A nanobody against the immunity protein Imm1

The surface of Imm1 that this nanobody covers has three parts: an exposed loop, a short stretch of helix, and the strand that runs out to the end of the chain. Our target comes from Micromonosporaceae, and the sequence may be one domain of the protein. All structures and binding effects here are predicted by a model, and none is an experimental finding.

Here is the target: MTLWLCDYHGHPYALSDPEEAGRRFDEQVRAVMPHGGRGQTLTVGPAGQPVLRVDVDIDADRAAVRWLPDNSYATTPEAADTGITVYESADVGLVEIPTALVGLDTATARGLVMEYVATAQRPAGVSWIRQA

And here is the starting nanobody: EVQLQASGGGLVQPGGSLRLSCAASGILSDFNHTSWYRQAPGKQREVVATILNDGTTLYQDSVEGRFTISRDMAKNTVYLQMNSLKPEDTAVYFCNAFREKGDRRHYWGQGTQVTVSS

Predicted complex (target, then binder):
Amino acid sequence: MTLWLCDYHGHPYALSDPEEAGRRFDEQVRAVMPHGGRGQTLTVGPAGQPVLRVDVDIDADRAAVRWLPDNSYATTPEAADTGITVYESADVGLVEIPTALVGLDTATARGLVMEYVATAQRPAGVSWIRQA
Amino acid sequence: EVQLQASGGGLVQPGGSLRLSCAASGILSDFNHTSWYRQAPGKQREVVATILNDGTTLYQDSVEGRFTISRDMAKNTVYLQMNSLKPEDTAVYFCNAFREKGDRRHYWGQGTQVTVSS
Repeated sequence: MTLWLCDYHGHPYALSDPEEAGRRFDEQVRAVMPHGGRGQTLTVGPAGQPVLRVDVDIDADRAAVRWLPDNSYATTPEAADTGITVYESADVGLVEIPTALVGLDTATARGLVMEYVATAQRPAGVSWIRQA
Repeated sequence: EVQLQASGGGLVQPGGSLRLSCAASGILSDFNHTSWYRQAPGKQREVVATILNDGTTLYQDSVEGRFTISRDMAKNTVYLQMNSLKPEDTAVYFCNAFREKGDRRHYWGQGTQVTVSS
């Protein structure tokens, strides 16, 4: 099954393996969004079926990773001291990701993307929280 | 400046219940969110439950359906009702609150021990 990383315009990039996913992630998070910053939303999943959502700002070194099937968020032991603003899509524009949900750094988010591409399952190396 | 006081831990049998309390010396409406964390021996601290300023509640998979986070704004207190306790819930529990307005700091309470054992 081919997995795709999609940018905020929905432009898809085929991912052949976890290492390519890491390289594609690295390239994409450096892109400047229309608001002038680098905060952006990426998705990963089968064609037309996003499964993993990443809200990331490389300048803040913060991210939120969401598992879309149940709207759960990855967590870490550390508590973030700032939220991030991301350009979600051309239709929505800027979205604030609250401090409580943005506890990952970019390296951890990158690793979760690579783990998802390797396994096609929700990454197991972190804890997850969701609305009941 | 802000102090959090966690209480309510103890020894309980599997299947039992406990209610943890976290009393804040400040006004809870000044905080963006309040969370309960736990840390078992030899493990990293983890988020168990979070309540956001708008009342939204979020739970870790392993406690969803068994634990309920709530708050009493008049008493400036956050609660964690823990039902159907399992040995795996044994840990020191900590409350945390994030004060975005003003100093943008996390405040941590002292831990309270929860032990679930036969």

Numbering is sequential along each chain, with no antibody scheme. The binder's CDR2 lies along the strand at target Ile129 to Gln131, CDR1 meets the helix at Thr99 and Ala100, and CDR3 reaches the loop at Ala79 to Thr82. In the binder's framework, Asp61 and Glu64 form salt bridges to target arginines.

Swaps are always in the binder, and the residues they touch are the target's. Each variant is built on the best design so far, which we call the reference.

We begin in CDR2 with threonine 57 to leucine. The threonine only grazes Arg130, Gln131 and Ala132. Predicted affinity is about the same, and the reference stays. Leucine is just as peripheral, which may explain why its greasier side chain adds nothing. Elsewhere, the binder's Arg104 loses its hydrogen bonds to the loop.

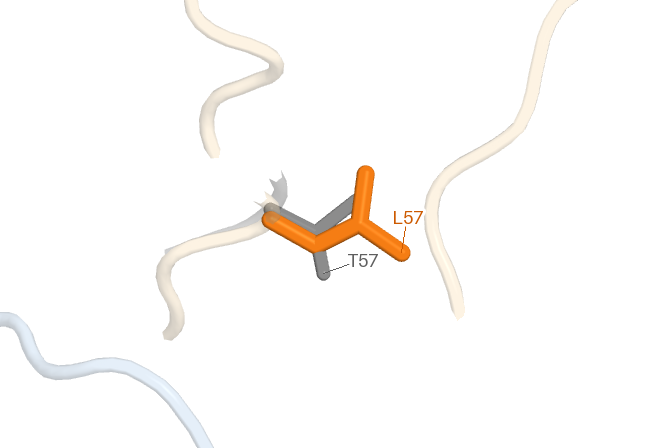
Threonine 57 to leucine, with no target residue near enough to draw; close-ups show old side chains in gray, new ones in orange and the target in blue. Dashes in these pictures mark polar contacts in a single prediction; the text goes by what most predictions agree on, which may be fewer bonds.

Next come leucine 52 to valine, tyrosine 59 to aspartate and phenylalanine 98 to histidine. The leucine brushes Ala100, the tyrosine rests on Ala132 and makes a backbone hydrogen bond with Arg130, and the phenylalanine lies against Asp81 and Thr99. This variant scores below the reference. Valine still brushes Ala100, and histidine adds a hydrogen bond to the Asp81 backbone. Aspartate keeps the backbone bond but loses Ala132. Lost packing may contribute, though no swap is isolated.

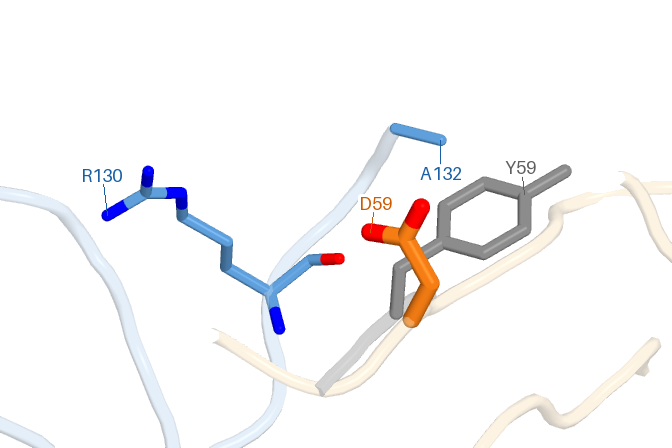
Tyrosine 59 to aspartate, with target Arg130 and Ala132.

Now we take leucine 52 to phenylalanine and threonine 56 to tyrosine, replacing a light touch on Ala100 and a contact with Gln131. The pair is predicted to be very harmful. The model cannot place the binder reliably, so we have no contacts to read. Two new rings may crowd CDR2.

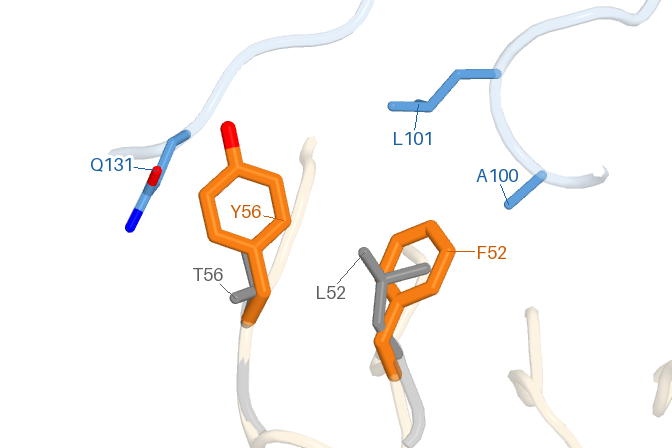
Leucine 52 to phenylalanine and threonine 56 to tyrosine, laid onto the reference pose near target Ala100, Leu101 and Gln131.

The next variant combines tyrosine 59 to phenylalanine, phenylalanine 98 to tyrosine and arginine 104 to glycine. The rings touch Ala132 and the Asp81–Thr99 patch respectively, and the arginine hydrogen-bonds to Thr82 and the Asp81 backbone. The set is predicted to be harmless, without improving on the reference. Both rings keep their contacts, and the new tyrosine bonds to the Asp81 backbone, perhaps offsetting the bonds that glycine gives up. The hydroxyl at 59 looks dispensable.

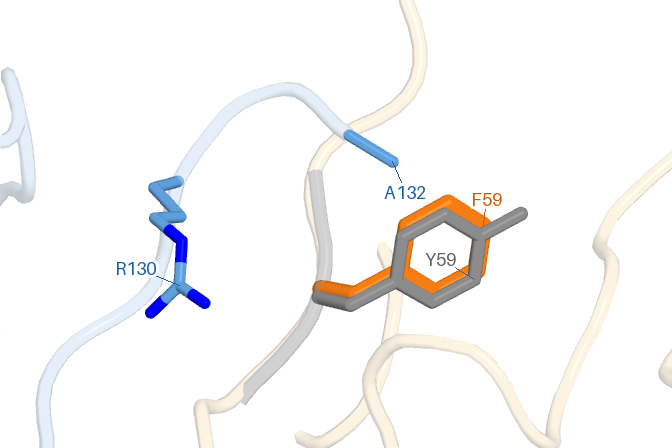
Tyrosine 59 to phenylalanine, with target Arg130 and Ala132.

Consider leucine 52 to tyrosine on its own, at that glancing contact with Ala100. Predicted affinity is far lower, and no dependable pose emerges. Here we can blame one swap. A residue that hardly meets the target may still have little room for a large ring.

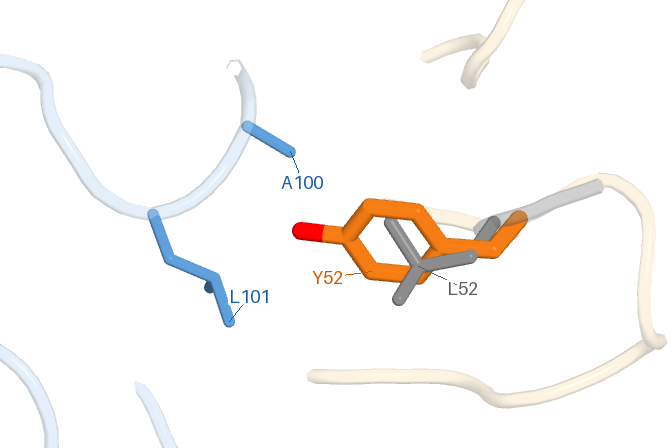
Leucine 52 to tyrosine, laid onto the reference pose beside target Ala100 and Leu101.

We move to histidine 33 to tryptophan, leucine 58 to valine and tyrosine 59 to arginine. The CDR1 histidine sits against Thr99 and Ala100, the leucine covers Ile129 to Gln131, and the tyrosine holds Arg130 and Ala132. Together they are expected to hurt badly. The binder's placement becomes uncertain. Bulk at the helix, less cover on the strand and a positive charge near Arg130 are all plausible causes.

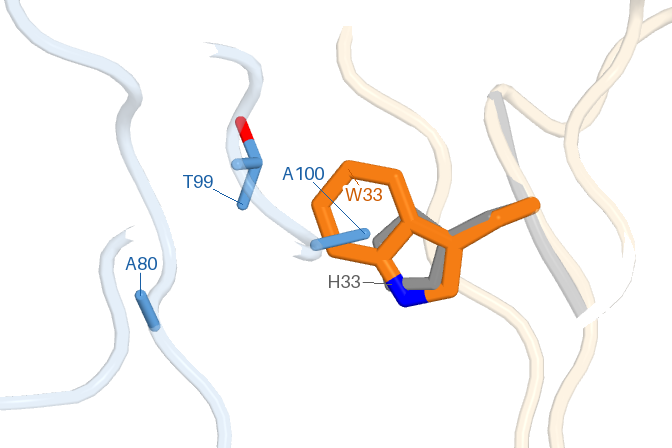
Histidine 33 to tryptophan, laid onto the reference pose with target Ala80, Thr99 and Ala100.

Then we have threonine 56 to isoleucine, tyrosine 59 to proline and phenylalanine 98 to leucine, where the old residues touch Gln131, the end of the strand, and Asp81 with Thr99. The variant scores far below the reference, with no trustworthy pose. Proline is a natural suspect, since it lacks the amide hydrogen used in strand pairing, but the other swaps may share the cost.

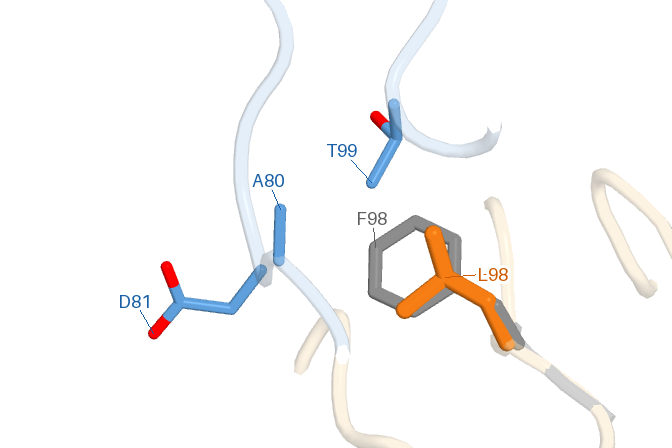
Phenylalanine 98 to leucine, laid onto the reference pose with target Ala80, Asp81 and Thr99.

What about leucine 58 to phenylalanine, over Ile129, Arg130 and Gln131? Predicted affinity is essentially unchanged, so the reference stands. The ring reaches further, to Tyr73 and Leu101, and the binder's Thr57 gains a backbone hydrogen bond with Ala132. But binder Asp61 loses its salt bridge to Arg130 and binder Glu64 loses touch with Ala132, so gains and losses may cancel.

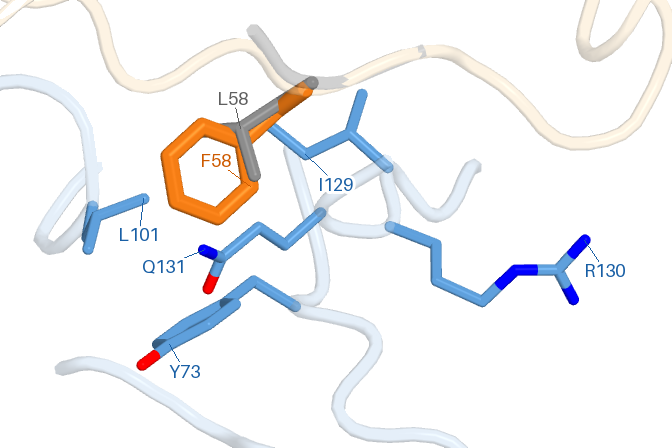
Leucine 58 to phenylalanine, with target Tyr73, Leu101 and Ile129 to Gln131.

Leucine 52 to serine comes with threonine 57 to arginine. Both old residues make only faint contact, with Ala100 and the strand's end respectively. These swaps are predicted to destabilize the complex. Serine lets go of Ala100, and arginine finds no firm partner. A small polar residue may leave a gap at 52, or the new charge may sit poorly near Arg130.

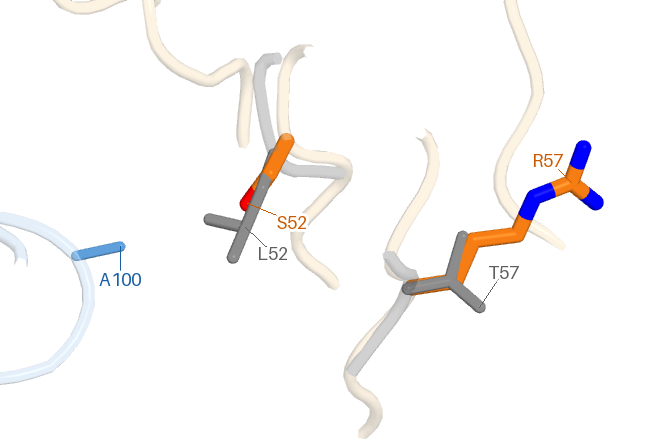
Leucine 52 to serine and threonine 57 to arginine, with target Ala100.

Leucine 58 to phenylalanine returns at the strand, now with glutamate 100 to aspartate and histidine 106 to asparagine in CDR3. The glutamate has no lasting partner, while the histidine lies against Ala79 and Ala80 and bonds to the Ala80 backbone. This variant scores above the reference and replaces it, carrying all three swaps forward. The ring again reaches Tyr73 and Leu101, and the backbone bond from binder Thr57 to Ala132 reappears. Asparagine keeps only the Ala80 bond, and aspartate stays clear of the target. A few contacts elsewhere drop away, including the backbone bond from binder Asp61 to Trp128. Since phenylalanine alone is neutral, the CDR3 swaps seem to matter, though the contacts do not show how.

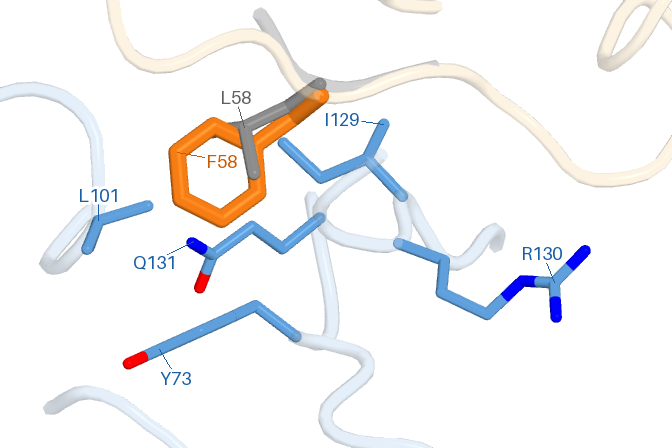
Leucine 58 to phenylalanine in this combination, with target Tyr73, Leu101 and Ile129 to Gln131.

On this background we revisit threonine 57 to leucine, where the threonine now pairs with the Ala132 backbone. Predicted affinity is higher, and this becomes the reference. Leucine keeps that bond and adds none, so the contacts leave the gain unexplained. The same swap is neutral in the starting design, which suggests that its value depends on its surroundings.

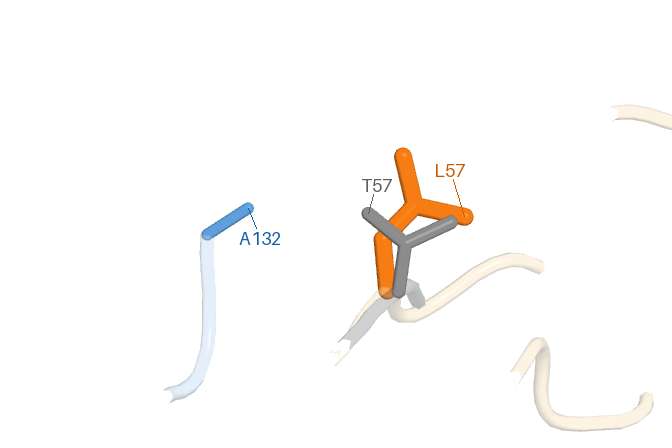
Threonine 57 to leucine, with target Ala132.

Next are histidine 33 to tyrosine, threonine 34 to isoleucine and phenylalanine 98 to leucine. The histidine touches Thr99 and Ala100, the threonine has no regular partner, and the phenylalanine touches Asp81 and Thr99. Predicted affinity is much lower. Those contacts survive, and tyrosine even bonds to the Ala80 backbone. However, binder Arg45 loses its bond to the Pro77 backbone, and binder Asp61 comes close to the like-charged target Asp70. The binder may have shifted unfavorably.

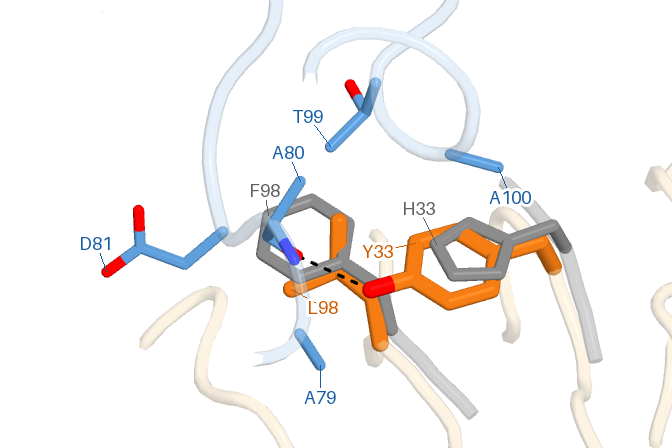
Histidine 33 to tyrosine and phenylalanine 98 to leucine, with target Ala79 to Asp81, Thr99 and Ala100.

Now take leucine 52 to asparagine, beside Ala100, with phenylalanine 58 to tyrosine, whose ring spans Tyr73, Leu101 and the strand. The pair is predicted to destabilize the complex severely. Asparagine still skims Ala100, while tyrosine loses Tyr73. Both swaps put polar groups where there was hydrocarbon, and burying those without partners could be costly.

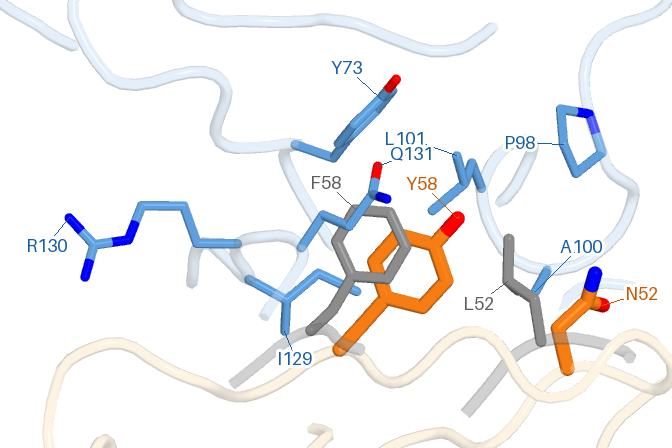
Phenylalanine 58 to tyrosine and leucine 52 to asparagine, with target Tyr73, Pro98, Ala100, Leu101 and Ile129 to Gln131.

Another variant brings leucine 57 to histidine, tyrosine 59 to aspartate and asparagine 96 to tryptophan. The first two positions pair with the backbone of Ala132 and Arg130, and the CDR3 asparagine lightly touches Ala79. It scores far below the reference, and the model settles on no clear pose. Weaker packing along the strand or tryptophan's bulk at the loop could be responsible.

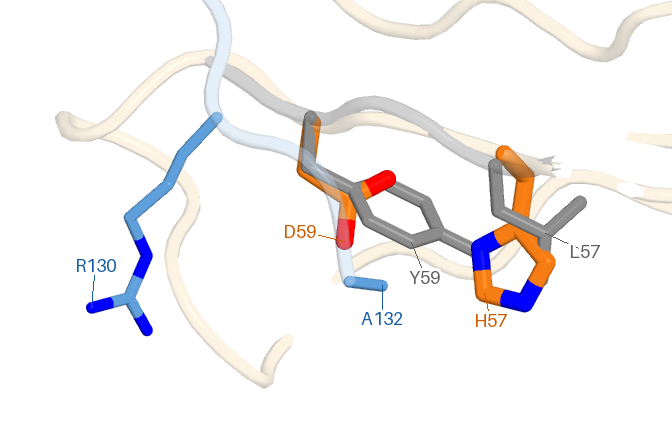
Tyrosine 59 to aspartate and leucine 57 to histidine, laid onto the reference pose with target Arg130 and Ala132.

We turn to asparagine 53 to glutamine in CDR2 and aspartate 103 to proline in CDR3. Neither old residue keeps contact with the target. The pair is expected to help, and both swaps enter the reference. The new residues also stay off the target, but binder Glu46 gains a hydrogen bond to Ser127, and binder Arg105 gains one to the Asp81 backbone. Proline may stiffen CDR3 in a useful shape, although we cannot separate its effect from glutamine's.

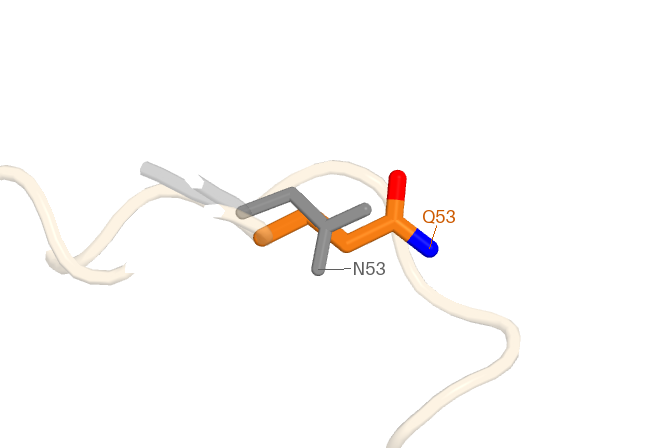
Asparagine 53 to glutamine, with no target residue near enough to draw.

In CDR1 we try phenylalanine 31 to leucine, histidine 33 to tyrosine and threonine 34 to methionine. Of these, only the histidine holds the target, at Thr99 and Ala100. The combination is predicted to be harmful. Tyrosine keeps both contacts and the other two gain none, so the interface offers no explanation. The shape of CDR1 may be disturbed.

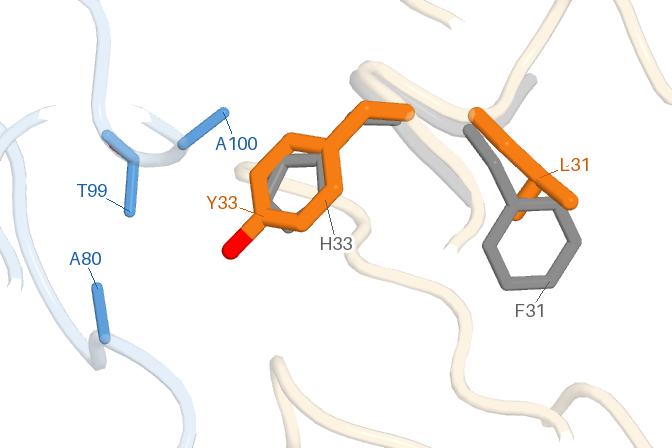
Histidine 33 to tyrosine and phenylalanine 31 to leucine, with target Ala80, Thr99 and Ala100.

The best design therefore carries Gln53, Leu57, Phe58, Asp100, Pro103 and Asn106. Its predicted affinity is far higher than the starting design's, and its interface is modelled with confidence.

Its sequence is: EVQLQASGGGLVQPGGSLRLSCAASGILSDFNHTSWYRQAPGKQREVVATILQDGTLFYQDSVEGRFTISRDMAKNTVYLQMNSLKPEDTAVYFCNAFRDKGPRRNYWGQGTQVTVSS

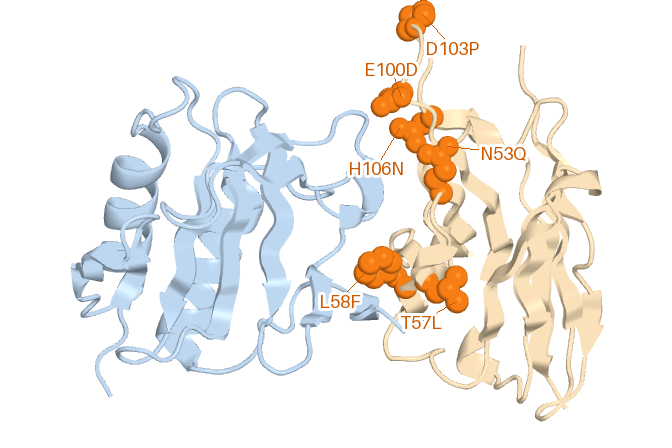
The final complex, with the target in pale blue, the binder in pale orange and the changed side chains as orange spheres.

So what does Imm1 want? Along its last strand, the predictions favor backbone pairing through binder positions 57 and 59, with leucine at 57, phenylalanine at 58 reaching target Tyr73 and Leu101, and an aromatic ring at 59. Acidic side chains at binder 61 and 64 meet target Arg122 and Arg130. At the helix and loop, the predictions favor keeping binder His33, an aromatic ring at 98, and hydrogen-bond donors at 105 and 106 for the target's backbone. Proline at 103 with glutamine at 53 is favored too, without touching the target.

They argue most directly against tyrosine at binder 52, and every variant that replaces that leucine scores lower. With less certainty, because the swaps come in groups, they also disfavor larger rings at 33, leucine at 98, a hydroxyl on the ring at 58, and charge or proline at 59.